Engineer: The target is a luciferase family protein from Pseudomonadota.

Target sequence: MTEQHFPQFNGKHYGNLSGDLDLLPKPDYPLPIVAIGRARQELEWLANVPDAWIWHGVNPYDTANIIKTLADLCQKDTPTAFGYAQFVEVTDNPNEPARLFNNIYLRGGAKGLAEFWAQEQEKGLSHLALNLKPTNRPADEVLQELAEYVLTKF

Starting minibinder: GTKVRIKILRSKGATMVVIDIKDDDGDENVFVYLNFDPKFPLPPPFIFIISDDDDDDDFDIFASALSLYSSSGDSDDVVVDID

Predicted starting complex, target first:
């Protein structure tokens, strides 16, 4: 591990919030802003300030309505993008259809998961934060399946 | 301390950021950020705003690790030791 690839992490909580973080050169364009969590902000703020919002687990029935609400409230040229988090159990059979429990726990085979997320993409979803802790399989095998069946679908 | 490994995989339409976090006790948490938003090319830096104090520690760890990757530049494979 080199010093060039391991910048000092002191004084940062969660990225560049404003002003005092000199760990990066200035980019040639404005940096995208991603709001994570509830933000303690109303939907109008989320629709107009960040470039993307990643929320907790979401009932798929609500995905399209949330995205429409962000677009309806948006006064920017481009509506805030939407994503959410899930705990994911990648099962041994890649064809096992995805099932969602409690709006946050998704269980299925890698091909089933890809189909689930493709349907969410059709509603406008574009960001996913996936926690693989529930997957009781070797990480390298699971990640190879996700790369082969999920990443390639998009 | 805690070790974070970050790996990036790409397709034509998506980027998959794998964040593998191992603590000193051998516990492993693997996070995947899947991004198919054409406005968000990775790995350029993002500005992350964490504004929820109801706290999901998994979100805090995920956001911190992804921010650290954004700060480390364009490497496809990065290992970071967090105290």

All structures and binding effects here come from computation, not measurement.

Binder V30 and I47 make backbone hydrogen bonds, V30 with target L132 and I47 with target P32 and V34. V30 also rests against target L132 and L143. Do V30->I and I47->T improve complementarity?

Analyst: No, predicted binding is unchanged, so the starting design remains the template, our running best. The larger I30 also reaches target A139. Both positions keep their backbone bonds, which probably explains the tolerance.

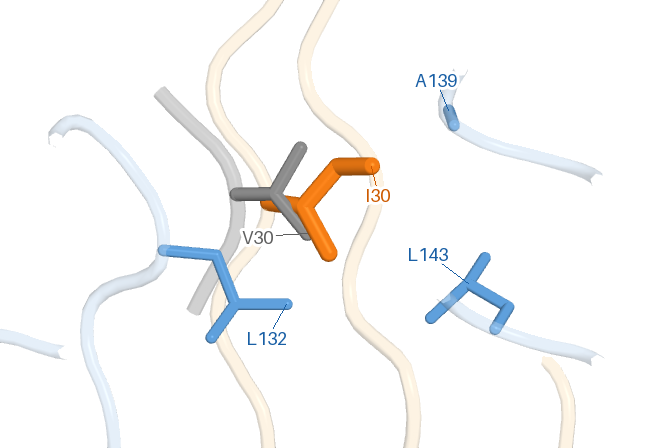
V30->I beside target L132, A139 and L143, with the old side chain gray, the new one orange and target residues blue. Dashes in these pictures mark polar contacts in a single prediction; the description keeps to bonds found in a majority of the models.

Engineer: Binder Y33 hydrogen-bonds to target H127, F36 nestles among target Q121, L125, S126, L128 and F154, F48 covers target V34 and I36, and S71 grazes target K12. With Y33->D, F36->Y, F48->I and S71->A, does the variant hold on as well?

Analyst: No, it is predicted to hold on far less well, and no reliable bound arrangement emerges. Losing rings at 33 and 48 may strip away nonpolar contact, but no mutation can be singled out.

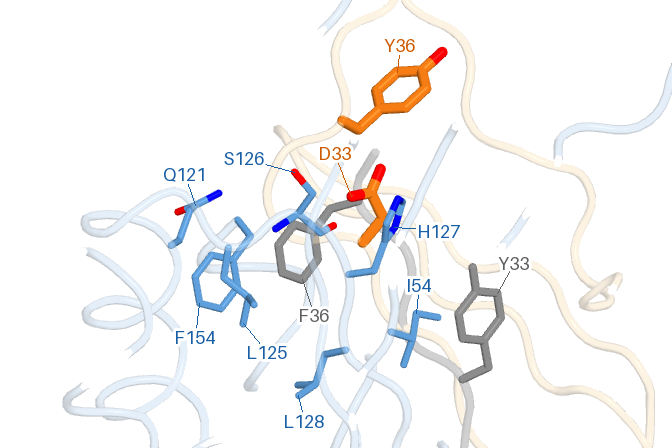
F36->Y and Y33->D, with target Q121, L125, H127, L128 and F154.

Engineer: Binder S51 hydrogen-bonds to the backbone of target A39, while D60 has no lasting contact. With S51->T and D60->P, does the binder become less sticky?

Analyst: No, it is predicted to be equally sticky, and the template stays. T51 bonds to the backbone at target I36 and R38 and meets Q41, while P60 skims target F9. This looks like an even trade.

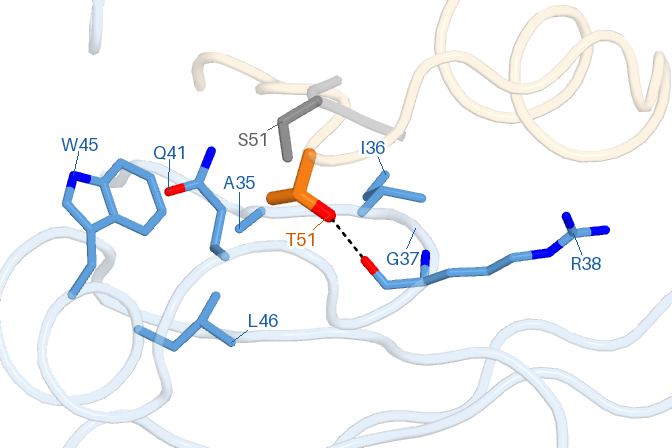
S51->T near target I36, R38 and Q41.

Engineer: I'm thinking about I49->V and F59->M. Binder I49 pairs its backbone with target V34 and I36, and F59 lies against target I36 and A85. Worth it?

Analyst: Not for binding; no change is expected. V49 loses those backbone bonds but touches target I36, as binder F62 now does. M59 keeps both partners, so a flexible nonpolar chain seems adequate in this template.

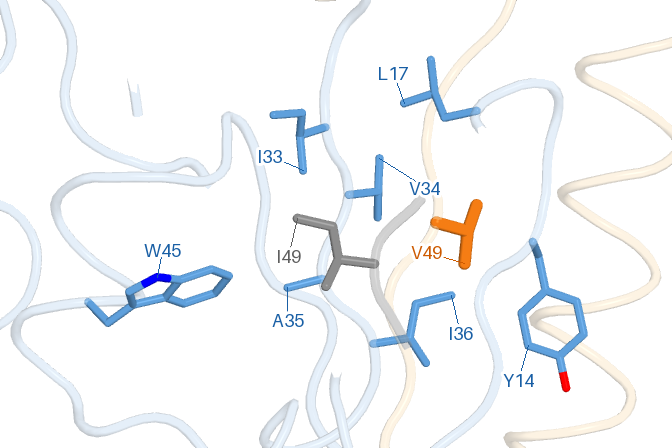
I49->V beside target V34 and I36.

Engineer: Binder R10 only brushes target L151, and N29 hydrogen-bonds to target K133. Do R10->V and N29->L improve the fit?

Analyst: Yes, predicted binding improves, and this variant becomes the template. V10 still brushes target L151, while L29 leans on target K133 without the hydrogen bond, perhaps suiting lysine's hydrocarbon stem. Binder I50 and F59 gain target H13 and I54, respectively. Neither mutation can claim the gain alone.

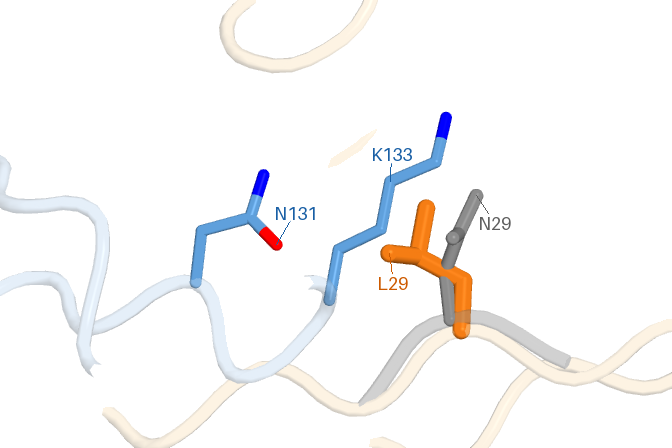
N29->L next to target N131 and K133.

Engineer: Binder F40 sits among target P32, V34, D51, A52 and H127, and S51 now bonds to the backbone of target I36. With F40->N and S51->G, is the hold as good?

Analyst: No, the predicted hold is weaker. G51 makes a backbone bond with target I36, but N40 finds no stable partner and the binder repositions. A small polar amide probably cannot replace the ring in that largely nonpolar patch, though glycine's flexibility may contribute.

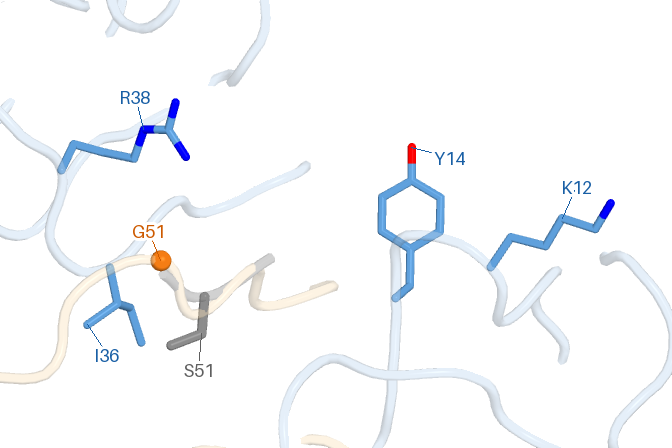
S51->G with target I36 and R38.

Engineer: Binder A14 skims target L151 and F154, V30 touches target L132 and L143, F48 skims target Y14, G15 and V34, and I50 meets target H13. Do A14->Y, V30->T, F48->W and I50->L make it less sticky?

Analyst: Yes, far less sticky in the prediction. Y14 engages target F154 and W48 covers target V34 and I36, but T30 loses target L143 and L50 only grazes target I36. Binder S11 also loses its bond to target L151, and L34 leaves target F154. The added bulk may disturb neighboring contacts.

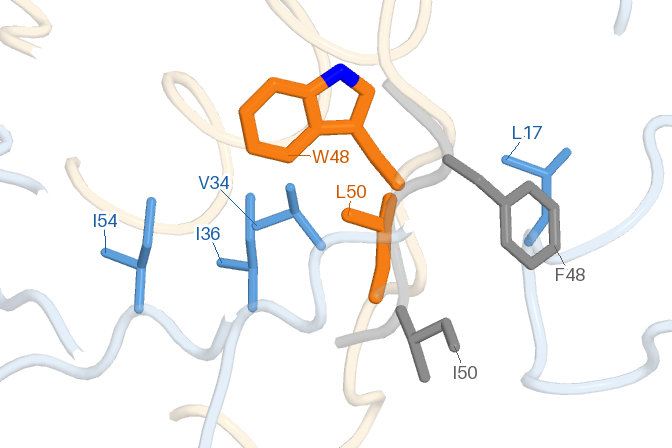
F48->W and I50->L near target V34, I36 and I54, with the old binder laid onto the new pose.

Engineer: What about L29->I with V30->I? Binder L29 leans on target K133, and V30 on target L132 and L143. Worth it?

Analyst: Not for binding; the prediction hardly moves. I29 leaves target K133 and just brushes N131, while I30 keeps its backbone bond with target L132. Leucine's contact with the lysine therefore seems dispensable.

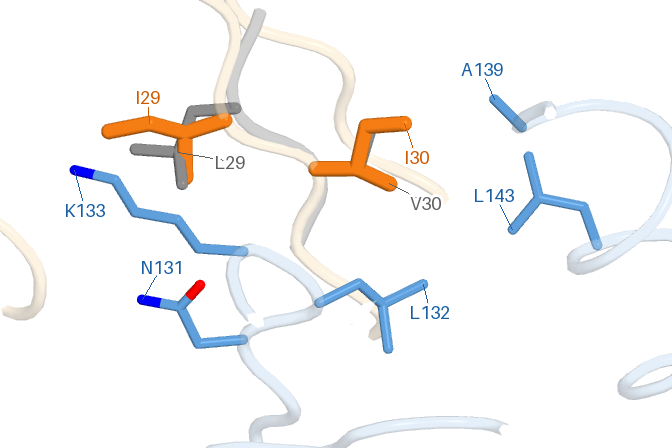
V30->I and L29->I beside target N131, L132 and K133.

Engineer: Binder F46 grazes target P32, F48 and I49 lie loosely near target Y14 and V34, and I50 meets target H13. Do F46->G, F48->R, I49->V and I50->L improve complementarity?

Analyst: Yes, predicted binding improves greatly, making this the template. G46 stays peripheral and V49 touches target I36. R48 pairs its backbone with target P32 and V34 and lies against I33. L50 pairs with target V34 and I36 and nestles against I33 and W45.

In the starting design, binder residues 47 and 49 made those backbone bonds, so the strand has slipped by one residue. The gain plausibly comes from this new alignment, with leucine in a hydrophobic site, although no mutation is isolated.

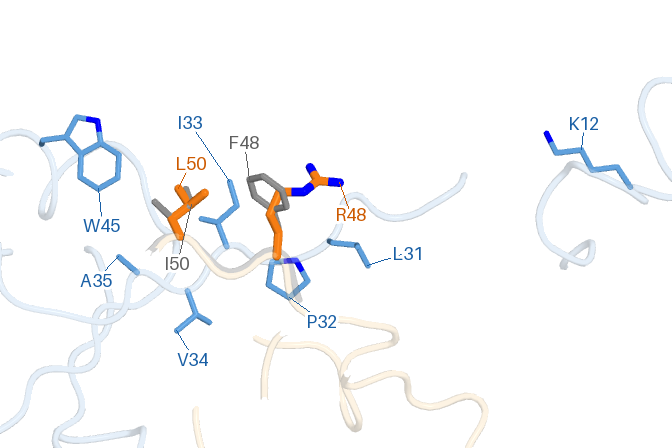
I50->L and F48->R along target P32, I33, V34 and W45.

Engineer: Binder V32 touches target L130 and L132, N35 skims target S126 and H127, F36 fills the site around target L125, L128 and F154, and D56 meets target H56. With V32->I, N35->R, F36->R and D56->N, does it hold as well?

Analyst: No, it is predicted to hold less well. I32 adds target L143 and R35 meets target H127, while N56 loosens from target H56. R36 bonds to the backbone of target F154 but gives up Q121, L125 and L128. A charged group probably suits that greasy site poorly.

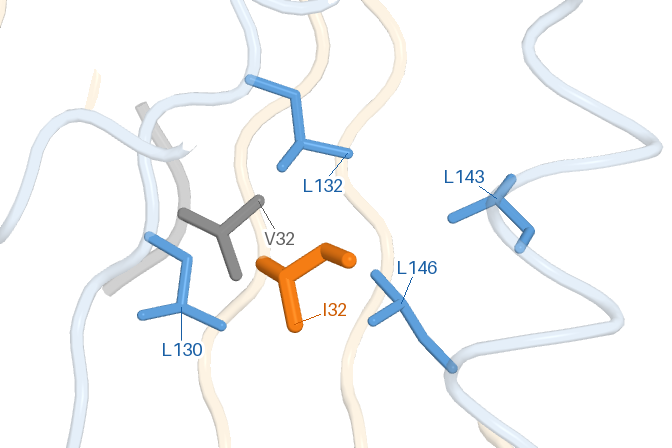
V32->I among target L130, L132, L143 and L146.

Engineer: Binder G13 makes a backbone bond with target F154, F40 occupies the patch at target P32 and V34, and F62 and A63 touch target I36. Do G13->P, F40->R, F62->Y and A63->Y reduce stickiness?

Analyst: Yes, predicted stickiness drops sharply, and the binder sits differently. P13, lacking a backbone NH, loses its bond. R40 moves to target P79 and A81, Y62 loses target I36, and Y63 retains it. As with asparagine, vacating F40's patch is a plausible cause, though not an isolated one.

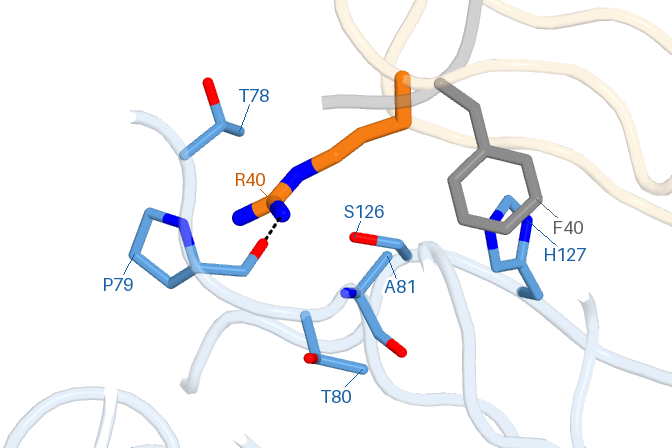
F40->R near target P79 and A81, with the old binder laid onto the new pose.

Engineer: Consider V30->Y, Y33->F, L50->F and D55->E. Binder V30 touches target L132, Y33 rests on target I54 and bonds to H127, L50 meets target I33 and W45, and D55 grazes target H56. Worth it?

Analyst: Probably not; binding is predicted to fall steeply, with the binder displaced. Y30 adds target A139, F50 loses target I33, and E55 has no lasting partner. Without the hydroxyl, F33 loses the bond to target H127, and binder D37 lets go of that histidine too. Both the missing hydroxyl and the bulkier rings could matter.

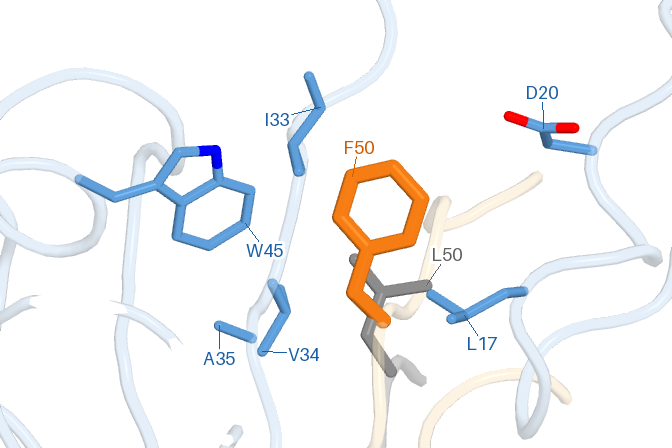
L50->F beside target I33, V34 and W45.

Engineer: Binder G13 bonds to target F154, and Y33 engages target I54 and H127. Do G13->N and Y33->L improve the fit?

Analyst: No, predicted binding is much worse. N13 still bonds to target F154, but L33 only skims its neighbors, and binder D37 loses its bonds to target S126 and H127. Tyrosine's ring and hydroxyl may steady this whole stretch.

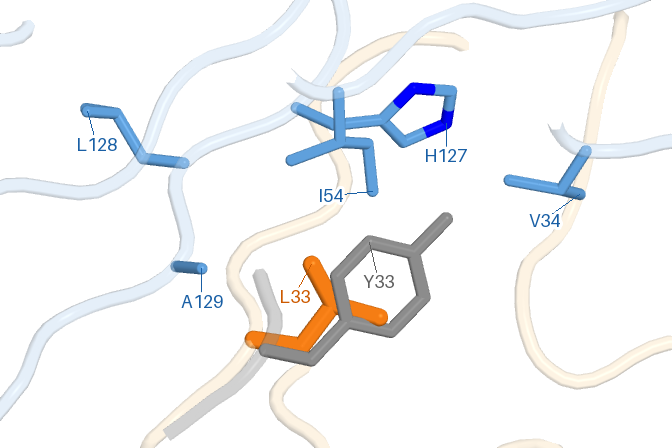
Y33->L near target I54, H127, L128 and A129.

Engineer: Binder L29 touches target K133, Y33 target I54 and H127, L50 target I33 and W45, and F62 target I36 and A129. With L29->Q, Y33->S, L50->Q and F62->L, does the hold survive?

Analyst: No, it is predicted to weaken greatly, and the binder moves. Q29 loses contact, Q50 loses its backbone pairing and hydrophobic site, and L62 keeps only target A129. S33 still bonds to target H127 but leaves I54. Lost nonpolar contact probably outweighs that preserved bond.

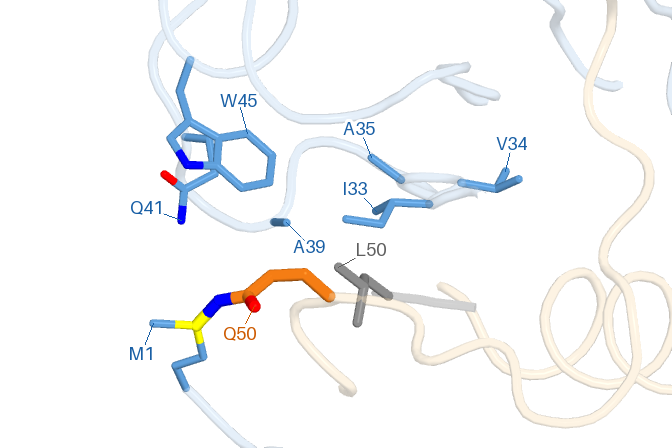
L50->Q with target I33, V34, A39 and W45.

Engineer: Binder I47 now rests on target V34, and F59 spans target I36, I54, W55, H56 and A85. Do I47->T and F59->M make this template less sticky?

Analyst: Yes, far less sticky by prediction, although each appeared in a neutral variant earlier. T47 moves to target P32, M59 retains only target H56 and A85, and binder R48 loses target I33. Both side chains probably matter more now, since I47 has a packing role and F59 covers a broader surface.

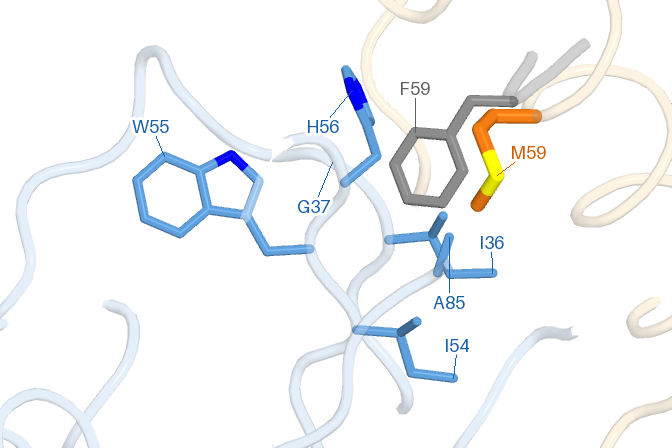
F59->M among target I36, I54, W55, H56 and A85.

Engineer: Next are D55->L and Y69->F. Binder D55 grazes target H56, and Y69 has no persistent contact. Worth it?

Analyst: Probably not; binding is predicted to fall. L55 reaches target I36, F69 remains unengaged, and binder D37 loses its backbone bond with target S126. The contacts do not clearly explain the decline.

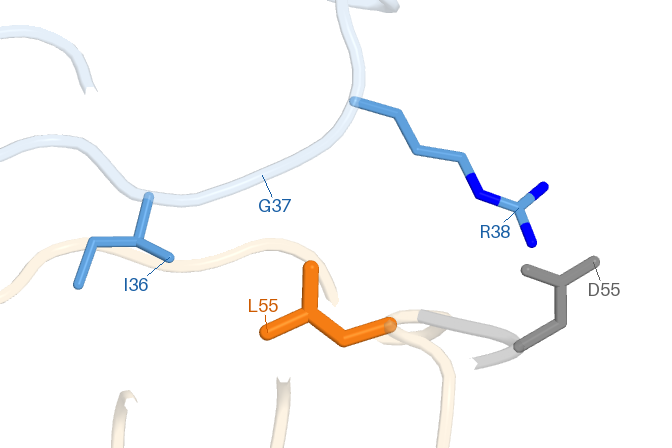
D55->L near target I36, G37 and R38, with the old binder laid onto the new pose.

Engineer: Binder G13 bonds to target F154, and N35 skims target S126 and H127. Do G13->N and N35->V improve complementarity?

Analyst: No, predicted binding is about the same, so the template stays. N13 bonds to target F154, and V35 rests against target H127. Since G13->N is tolerated here, Y33->L is the likelier cause of their joint loss earlier.

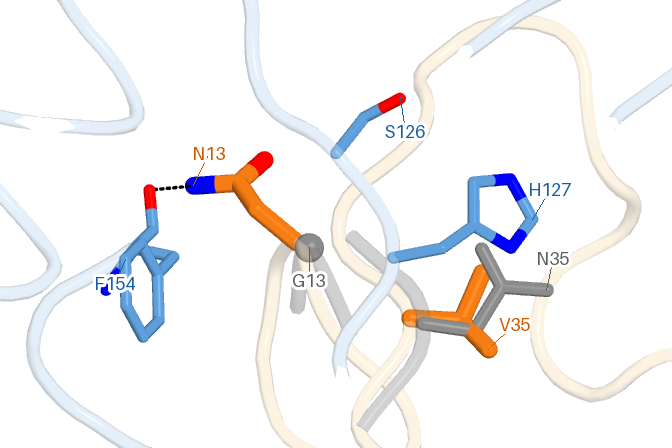
N35->V and G13->N with target S126, H127 and F154.

Engineer: Which design comes out best overall?

Analyst: The one carrying R10->V, N29->L, F46->G, F48->R, I49->V and I50->L. Its predicted binding is far better than the starting design's, and its modelled interface is confident.

Final sequence: GTKVRIKILVSKGATMVVIDIKDDDGDELVFVYLNFDPKFPLPPPGIRVLSDDDDDDDFDIFASALSLYSSSGDSDDVVVDID

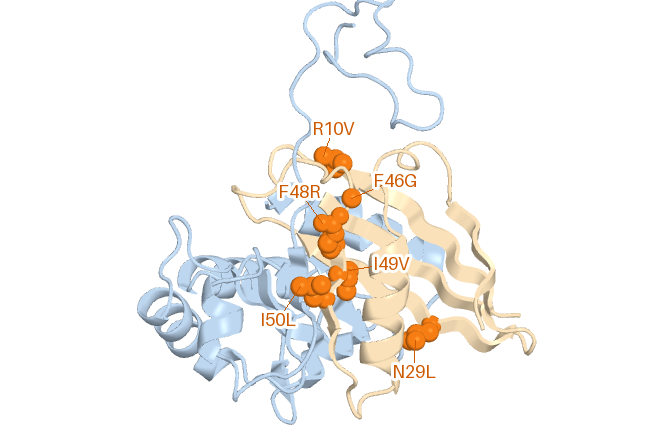
The final complex, with the target pale blue, the binder pale orange and side chains that differ from the start as orange spheres.

Engineer: What does this target want from a binder?

Analyst: The predictions favor backbone pairing along two target strands. Binder V30, V32 and L34 pair with target L132, L130 and L128, while binder R48 and L50 pair with target P32, V34 and I36.

Around these, they favor valine or isoleucine at binder position 30, leucine at 50 against target I33 and W45, and tyrosine at 33 to reach both target I54 and H127. Phenylalanine is favored at binder 36 beside target L128 and F154, at 40 over target P32 and V34, and at 59 across target I36, I54 and W55.

Much of this is inferred from combined mutations, but the predictions argue against replacing Y33, putting polar or charged side chains at 36, 40 or 50, or placing proline at 13. They also warn against assuming that a mutation tolerated in one template stays harmless once the interface has rearranged.